# Editing an antibody Fv against a Bacillota glutaredoxin domain-containing protein

Target sequence: MEKLIVFGSDKCPDCPPALEELDRKNISYEFVNITDSIPNLKRFLIIRDSNTKFEKIKNNGSVGIPCFYKDGDVFFNIEEIL

Starting heavy (HC) and light (LC) chains, each numbered sequentially: VH: QVQLQQSGAELVKPGASVKLSCKASGYTLTSNDAYWVKQRPGQGLEWIGEIYFGTGQANFNEKFKSKATLTVDKSSSTAYMQLSSLTSEDSAVYYCTRRAIFLYWGQGTLVTVSA VL: DIQMTQSPASLSVSVGETVTITCRASENISFFLAWYQQKQGKSPQLLVYAYSKLADGVPSRFSGSGSGTQYSLKINSLQSEDFGSYYCQHYFGSQRTFGGGTKLEIK

The two are predicted to dock like this:
Amino acid sequence: MEKLIVFGSDKCPDCPPALEELDRKNISYEFVNITDSIPNLKRFLIIRDSNTKFEKIKNNGSVGIPCFYKDGDVFFNIEEIL
Amino acid sequence: QVQLQQSGAELVKPGASVKLSCKASGYTLTSNDAYWVKQRPGQGLEWIGEIYFGTGQANFNEKFKSKATLTVDKSSSTAYMQLSSLTSEDSAVYYCTRRAIFLYWGQGTLVTVSA
Amino acid sequence: DIQMTQSPASLSVSVGETVTITCRASENISFFLAWYQQKQGKSPQLLVYAYSKLADGVPSRFSGSGSGTQYSLKINSLQSEDFGSYYCQHYFGSQRTFGGGTKLEIK
């Protein structure tokens, strides 16, 4: 069974609304708080630094969260997963 | 049940172009991003490129960057690949897939380039 | 780009035997590795993803293993329906490179 991973931070204002919507829709997910630990940050950076969808985000100096991840598929818009 | 229906076989002359289509139906998945794979007769699999339905942006295997053009029609869940300046090296079966782990595969479209 | 070297290119085996197919990546692919099966005249089908997770409906006689640059697909107690071609593929970063394939034949 494929599991949705949400990379985000409690310091990111867009993250709580996204998680609330997933909870409201009974969508199972793992939340990875990238500002909570170095291992969590490294899990995110492997994806961000190796995925073309992050190219413009990185060029603009942005982190790229919340990021929705499902077995190689990356999304930035929660409506793509609902 | 997800199904990917590809357009029919093509018999074309060198120098021409073709446009292949791949329509998804029964789609309840979160991702509609499409990927394209080439297989020449008796040969292995070769990734061509991918297109993201959310943005319309494409990413290519460098080998195919000047050969293939990828587009999408979001309203019909259809992905398109145009192959240009065809040569005998382009004679192959072309598959479309969905999901980054290539979970769903179309039936393939045979393209035959013959003088 | 990350190159994928798959071996062997072909293998002749009997039903009931155990087979191991290997893939080596030219760079660390951090477990982003899939295996596909293609039967004669058919589209490929996903067998394994994330190096070791079986796709739905895949028999437990299939298993994936590895780390870093070296990965393997193992098929225990081959069945007649397992003959065909097998391909590894990395999906690390912006590329999706297939190995050269392994043709598994009856002998």
């Amino acid at each position: 069974m494929e599991k949705l991973i949400v990379f985000g931070s409690d310091k990111c204002p867009d993250c709580p609304p996204a998680l609330e919507e997933l909870d409201r829709k009974n969508i199972s997910y793992e939340f990875v708080n990238i500002t909570d630990s170095i291992p969590n940050l490294k899990r995110f950076l492997i994806i961000r630094d190796s995925n073309t969808k992050f190219e413009k985000i990185k060029n603009n100096g942005s982190v790229g969260i919340p990021c929705f991840y499902k077995d190689g598929d990356v999304f930035f818009n929660i409506e793509e997963i609902l | 049940q997800v199904q990917l229906q590809q357009s029919g076989a093509e018999l074309v002359k060198p120098g021409a172009s073709v446009k292949l289509s791949c329509k998804a139906s029964g789609y309840t998945l979160t991702s509609n991003d499409a990927y394209w794979v080439k297989q020449r007769p008796g040969q292995g699999l070769e990734w061509i490129g991918e297109i993201y339905f959310g943005t319309g942006q494409a990413n290519f295997n460098e080998k195919f960057k000047s050969k293939a053009t990828l587009t999408v029609d979001k309203s019909s869940s259809t992905a398109y690949m145009q192959l240009s300046s065809l040569t005998s090296e382009d004679s192959a079966v072309y598959y479309c897939t969905r999901r980054a782990i290539f979970l769903y595969w179309g039936q393939g479209t045979l393209v035959t380039v013959s003088a | 780009d990350i190159q994928m070297t798959q071996s062997p290119a072909s293998l002749s085996v009997s039903v009931g035997e155990t087979v191991t197919i290997t893939c080596r990546a030219s760079e660390n692919i951090s477990f982003f590795l899939a295996w596909y099966q293609q039967k004669q005249g058919k589209s490929p089908q996903l067998l394994v993803y994330a190096y070791s997770k079986l796709a739905d409906g895949v028999p437990s006689r299939f298993s994936g293993s590895g780390s870093g640059t070296q990965y393997s697909l193992k098929i225990n107690s081959l069945q007649s329906e397992d003959f065909g071609s097998y391909y590894c593929q990395h999906y690390f970063g912006s590329q999706r490179t297939f190995g050269g394939g392994t043709k598994l034949e009856i002998k």

All structures and binding changes here are computed predictions, not measurements.

## HC T30F

What does HC T30F do to predicted affinity? It raises it, and the variant becomes the baseline.

In CDR-H1, HC Thr30 touches only target Ile81. Phenylalanine also reaches target Leu4, Phe68, Tyr69, Lys70, Asp73 and Phe75, while HC Leu29 settles against target Ile81 and Leu82. The large ring probably helps by filling a mostly hydrophobic patch.

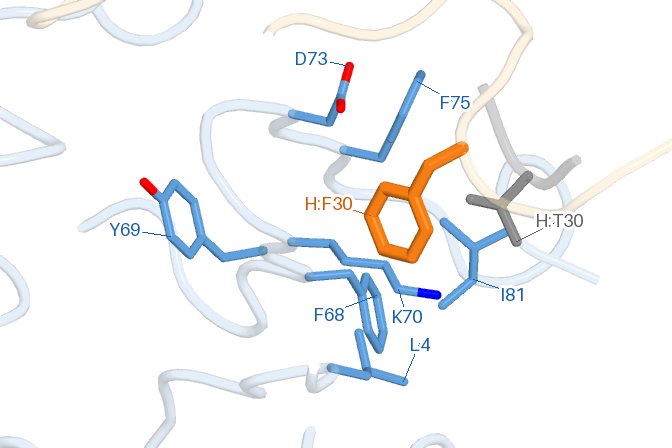
HC T30F near target Leu4, Phe68, Phe75 and Ile81, with the old side chain gray, the new one orange and target residues blue. In every panel, a dashed line is a polar contact in that particular model; only those that persist from model to model count as bonds in the text.

## HC N32S and LC S94G

Does this variant outperform the baseline at predicted binding? No, they perform alike, so the baseline stays.

In CDR-H1, serine loses HC Asn32's hydrogen bond to the target Glu80 backbone and only grazes target Phe75. In CDR-L3, glycine keeps LC Ser94's backbone bond with target Ser50 but drops those to Asn51 and Thr52. The contacts do not explain why these losses are tolerated.

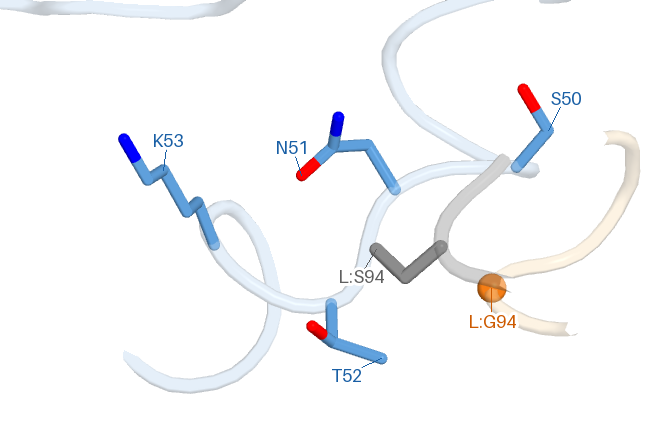
LC S94G beside target Ser50, Asn51, Thr52 and Lys53.

## HC R99N

Does modelled binding get better or worse with HC R99N? Much worse, most likely, and the edit is dropped.

In CDR-H3, HC Arg99 forms salt bridges with target Glu2 and Asp73 and hydrogen-bonds to the target Lys70 backbone. With asparagine, the complex cannot be reliably placed. A short, neutral side chain presumably cannot replace arginine's reach and charge in this acidic region.

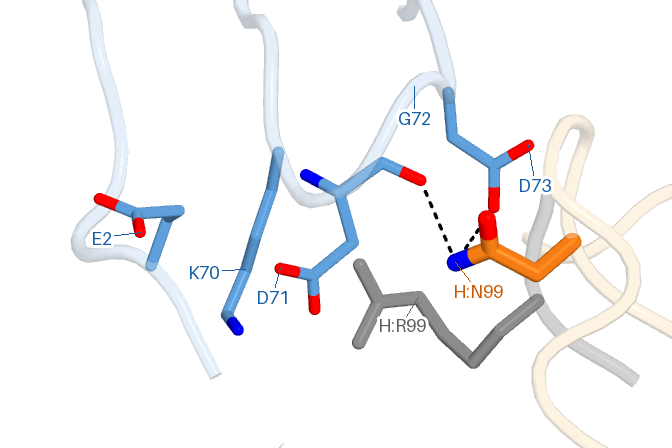
HC R99N with target Glu2 and Lys70 through Asp73.

## HC A100G and LC F92Y

If we introduce these edits, should we expect the binder to improve? No, expect a steep decline; neither is kept.

In CDR-H3, HC Ala100 rests against target Gly72 and Asp73. Glycine keeps only the backbone hydrogen bond to Asp73. In CDR-L3, LC Tyr92 covers target Ile46 and Ser50 as phenylalanine did. Losing alanine's methyl group may loosen the loop's fit, though the added hydroxyl could also matter.

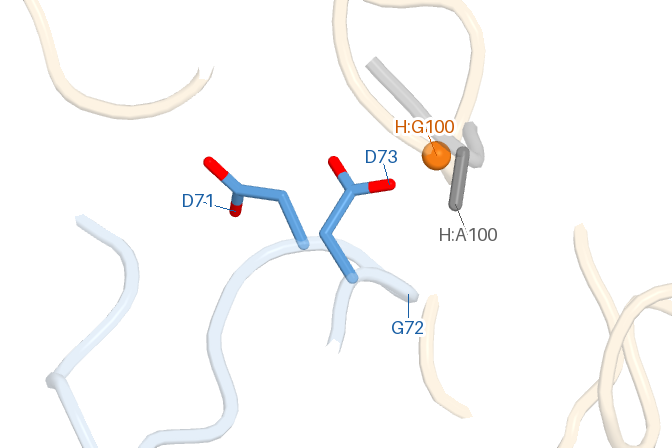
HC A100G against target Asp71, Gly72 and Asp73.

## HC L29F, LC S30F and LC F32M

With only these differences from the baseline, would predicted binding remain the same? No, it would increase, and this becomes the baseline.

In CDR-L1, LC Ser30 has no stable contact, whereas phenylalanine lies against hydrophobic target Ile46. LC Phe32 brushes target Ile46 and Tyr69; methionine brushes Ile47 and Tyr69. HC Phe29 touches target Ile81 and Leu82 more lightly than leucine did, and HC Phe30 loses some contacts. Covering Ile46 could explain the gain, but no edit is isolated.

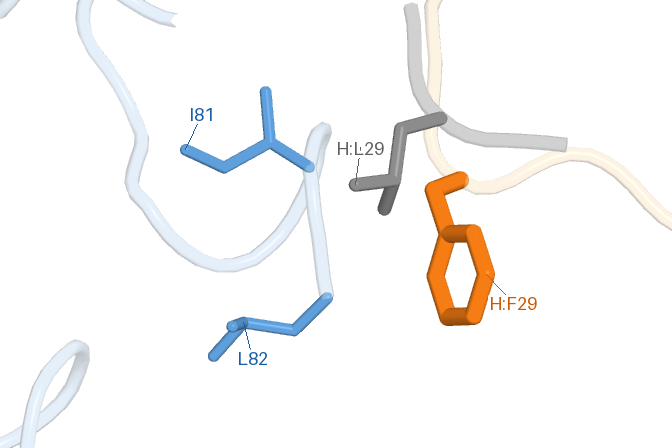
HC L29F beside target Ile81 and Leu82.

## HC A100G and LC S94G

Does this pair tighten or loosen the modelled complex? It loosens it greatly, so the baseline stands.

HC Gly100 again gives up alanine's packing against target Gly72 and Asp73. LC Gly94 loses serine's packing and hydrogen bonds at target Thr52. HC Arg99 also switches a salt bridge from target Glu2 to Asp71. Either glycine could be responsible, since each removes contacts and adds flexibility.

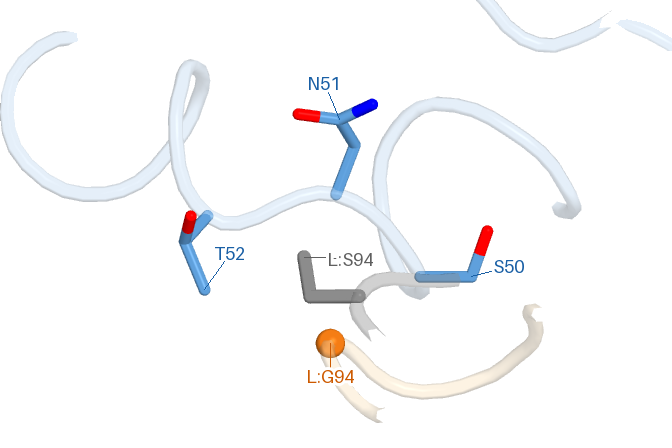
LC S94G beside target Ser50, Asn51 and Thr52.

## HC A100G, HC I101H and LC F92Y

What do these edits do to predicted affinity? They lower it sharply and are discarded.

In the baseline, HC Ala100 and Ile101 sit against the target's Asp71–Asp73 stretch, and LC Phe92 against target Ile46 and Ser50. The variant yields no trustworthy arrangement to inspect. Its other edits already fared badly together, so histidine's own effect is unknown.

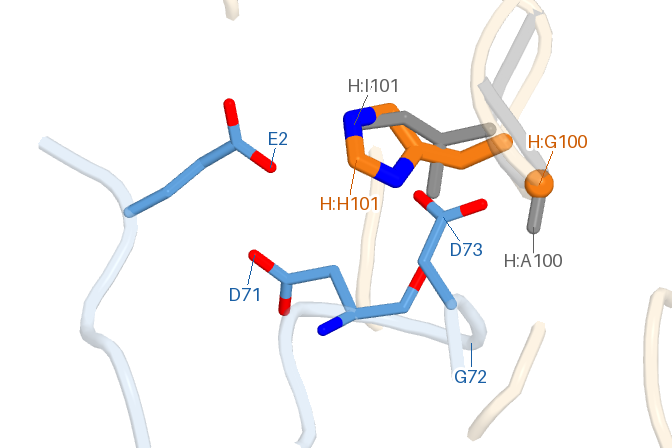
HC A100G and I101H laid onto the baseline pose, near target Glu2, Asp71, Gly72 and Asp73.

## LC S94G

Does LC S94G alone outperform the baseline at predicted binding? No, it underperforms by a wide margin, and serine stays.

The backbone bond with target Ser50 survives, but LC Ser94's hydrogen bonds and packing at target Thr52 vanish. LC Tyr91 also leaves target Gly72. The small hydroxyl side chain seems to anchor CDR-L3 here. Yet the same edit was tolerated alongside HC N32S on an earlier baseline, so its cost apparently depends on context.

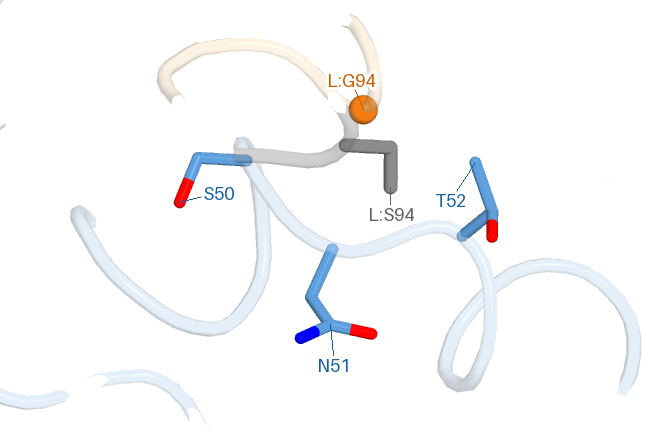
LC S94G with target Ser50, Asn51 and Thr52.

## HC N32S and LC F30Y

Does modelled binding get better or worse with this pair? Better, most likely, making it the new baseline.

HC Asn32 has no lasting contact in the previous baseline; serine meets target Phe75 and hydrogen-bonds to the target Glu80 backbone. LC Tyr30 retains phenylalanine's contact with target Ile46. HC Phe29 gains target Ile27 and Leu82, and HC Phe30 regains target Leu4. CDR-H1 appears better seated, though either edit may contribute.

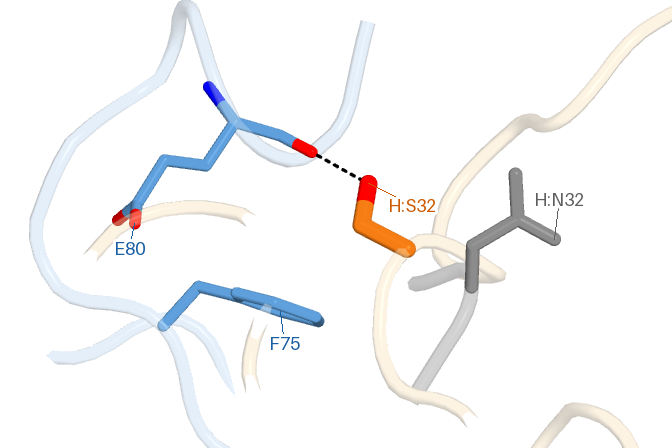
HC N32S beside target Phe75 and Glu80.

## HC F30L and HC Y52F

Should we expect these edits to improve the binder? No, expect a decline; the baseline holds.

HC Leu30 keeps no stable contact with the patch phenylalanine filled, and neighboring HC Phe29 and Ser32 lose contacts too. In CDR-H2, HC Phe52 lies against target Lys53 just as tyrosine did. That makes losing the ring at HC position 30 the likelier cause.

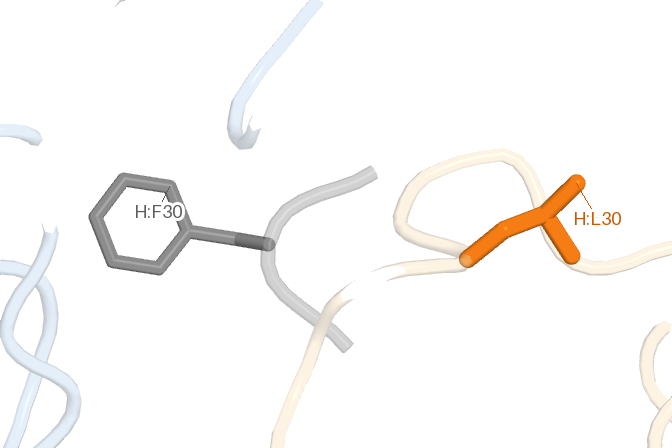
HC F30L with the old binder laid onto the new pose, and no target residue close enough to draw.

## HC Y52R, HC R99E and LC Y91K

With only these changes, would predicted binding remain the same? No, it would fall drastically, and none is kept.

No dependable pose emerges, but charge repulsion is plausible. HC Arg52 replaces a ring next to positive target Lys53, and HC Glu99 puts negative charge where arginine paired with target Glu2 and Asp73. LC Lys91 also removes a CDR-L3 ring from target Asp71 and Gly72.

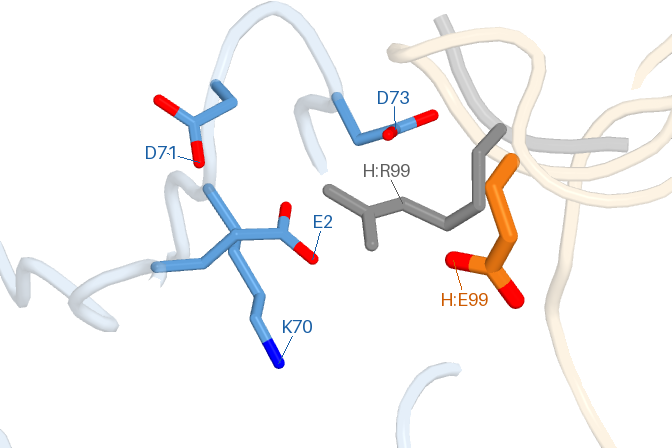
HC R99E laid onto the baseline pose, near target Glu2, Lys70, Asp71 and Asp73.

## HC F30T, HC Y52S and LC S94G

Do these edits tighten or loosen the modelled complex? They loosen it severely, leaving the baseline in place.

HC Thr30 abandons the hydrophobic patch and merely skims target Glu80. HC Ser52 scarcely reaches target Lys53, where tyrosine made firm contact, and LC Gly94 lets go of target Thr52. Smaller side chains thus thin out separate parts of the interface, and the losses probably add up.

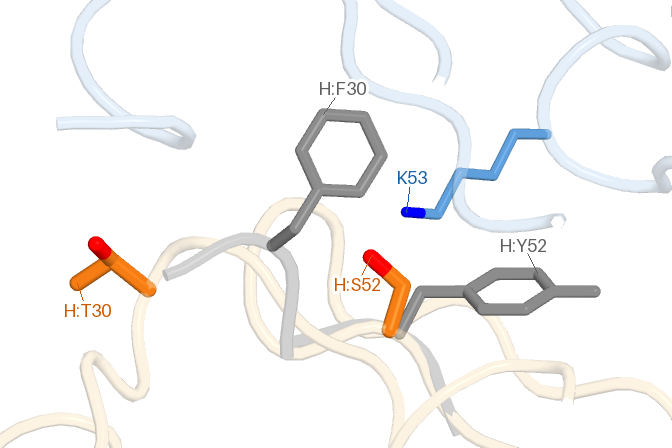
HC F30T and Y52S near target Lys53, with the old binder laid onto the new pose.

## HC Y52D, HC A100G and LC F92H

What does this combination do to predicted affinity? It lowers it, so it is set aside.

HC Asp52 gains a salt bridge with target Lys53 but sits near negative target Glu80. HC Gly100 trades packing at target Gly72 and Asp73 for a backbone bond with Asp71. The more polar LC His92 keeps target Ser50 but loses Ile46. The pose shifts and CDR-H1 sheds hydrophobic contacts, so the new polar bonds apparently fail to compensate.

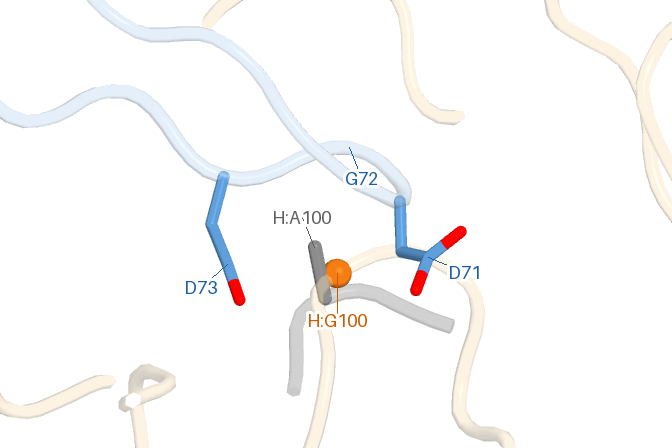
HC A100G next to target Asp71, Gly72 and Asp73.

## HC F30I

Does HC F30I outperform the baseline at predicted binding? No, it underperforms, and phenylalanine stays.

Isoleucine loses the ring's packing and the backbone bond with target Ile81. HC Phe29 and Ser32 lose contacts as well. As the leucine variant hinted, hydrophobicity alone seems insufficient: this patch probably needs a large, flat ring.

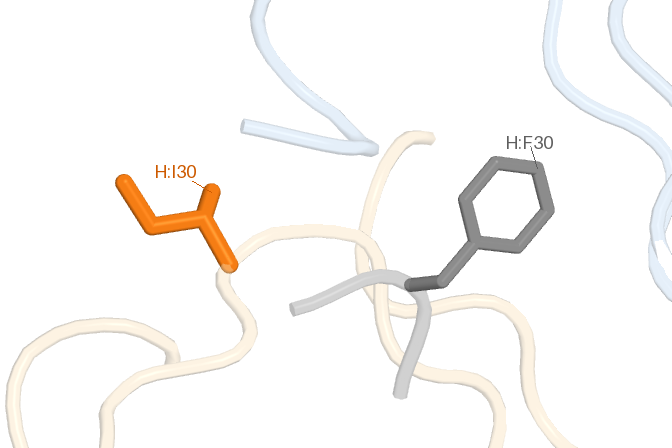
HC F30I with the old binder laid onto the new pose, and no target residue within drawing range.

## HC I101L and LC Y49I

Does modelled binding get better or worse with these edits? Far worse, most likely, and both are dropped.

HC Leu101 touches target Asp71 as isoleucine did. The framework residue LC Tyr49 lies against target Glu2 and Asp71 and hydrogen-bonds to the Glu2 backbone, whereas isoleucine reaches only target Met1. Losing tyrosine's ring and hydroxyl is the likelier cause, though it is not tested alone.

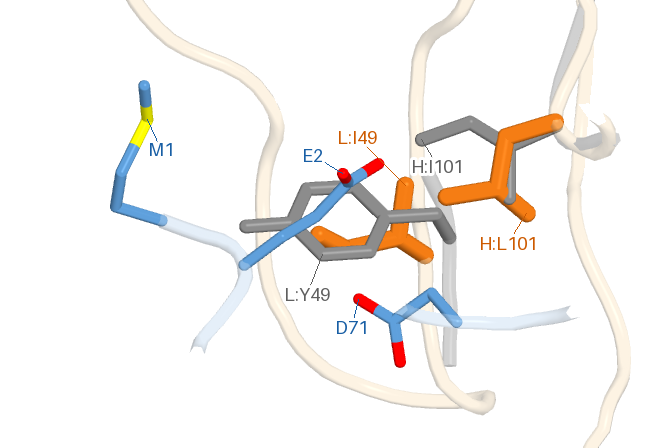
LC Y49I and HC I101L near target Met1, Glu2 and Asp71.

## The resulting design

The best design carries HC L29F, T30F and N32S with LC S30Y and F32M. It has a confidently modelled interface and is predicted to bind far better than the start.

Its sequences: VH: QVQLQQSGAELVKPGASVKLSCKASGYTFFSSDAYWVKQRPGQGLEWIGEIYFGTGQANFNEKFKSKATLTVDKSSSTAYMQLSSLTSEDSAVYYCTRRAIFLYWGQGTLVTVSA VL: DIQMTQSPASLSVSVGETVTITCRASENIYFMLAWYQQKQGKSPQLLVYAYSKLADGVPSRFSGSGSGTQYSLKINSLQSEDFGSYYCQHYFGSQRTFGGGTKLEIK

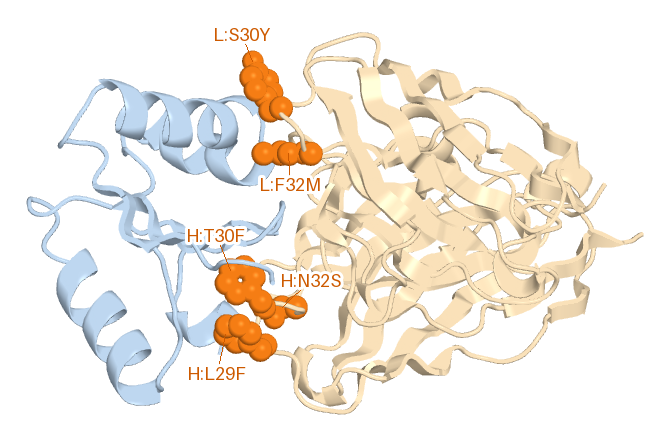
The whole complex, with the target pale blue, the binder pale orange and side chains that differ from the start as orange spheres.

## What this target wants

Single edits give the clearest evidence. The predictions favor an aromatic ring at HC 30 for the patch around target Phe68, Phe75 and Ile81, and arginine at HC 99 for target Glu2 and Asp73. In the later designs they also favor serine at LC 94, bonding to target Thr52.

Combined edits suggest more tentative preferences. These are rings at LC 30 and LC 92 over target Ile46, tyrosine at LC 49 by target Glu2, and a ring at HC 52 against target Lys53. Small side chains appear to suit HC 32 (serine) and HC 100 (alanine).

The predictions argue against smaller, nonaromatic residues at HC 30, removing or reversing the charge at HC 99, and glycine at LC 94 or, less certainly, HC 100.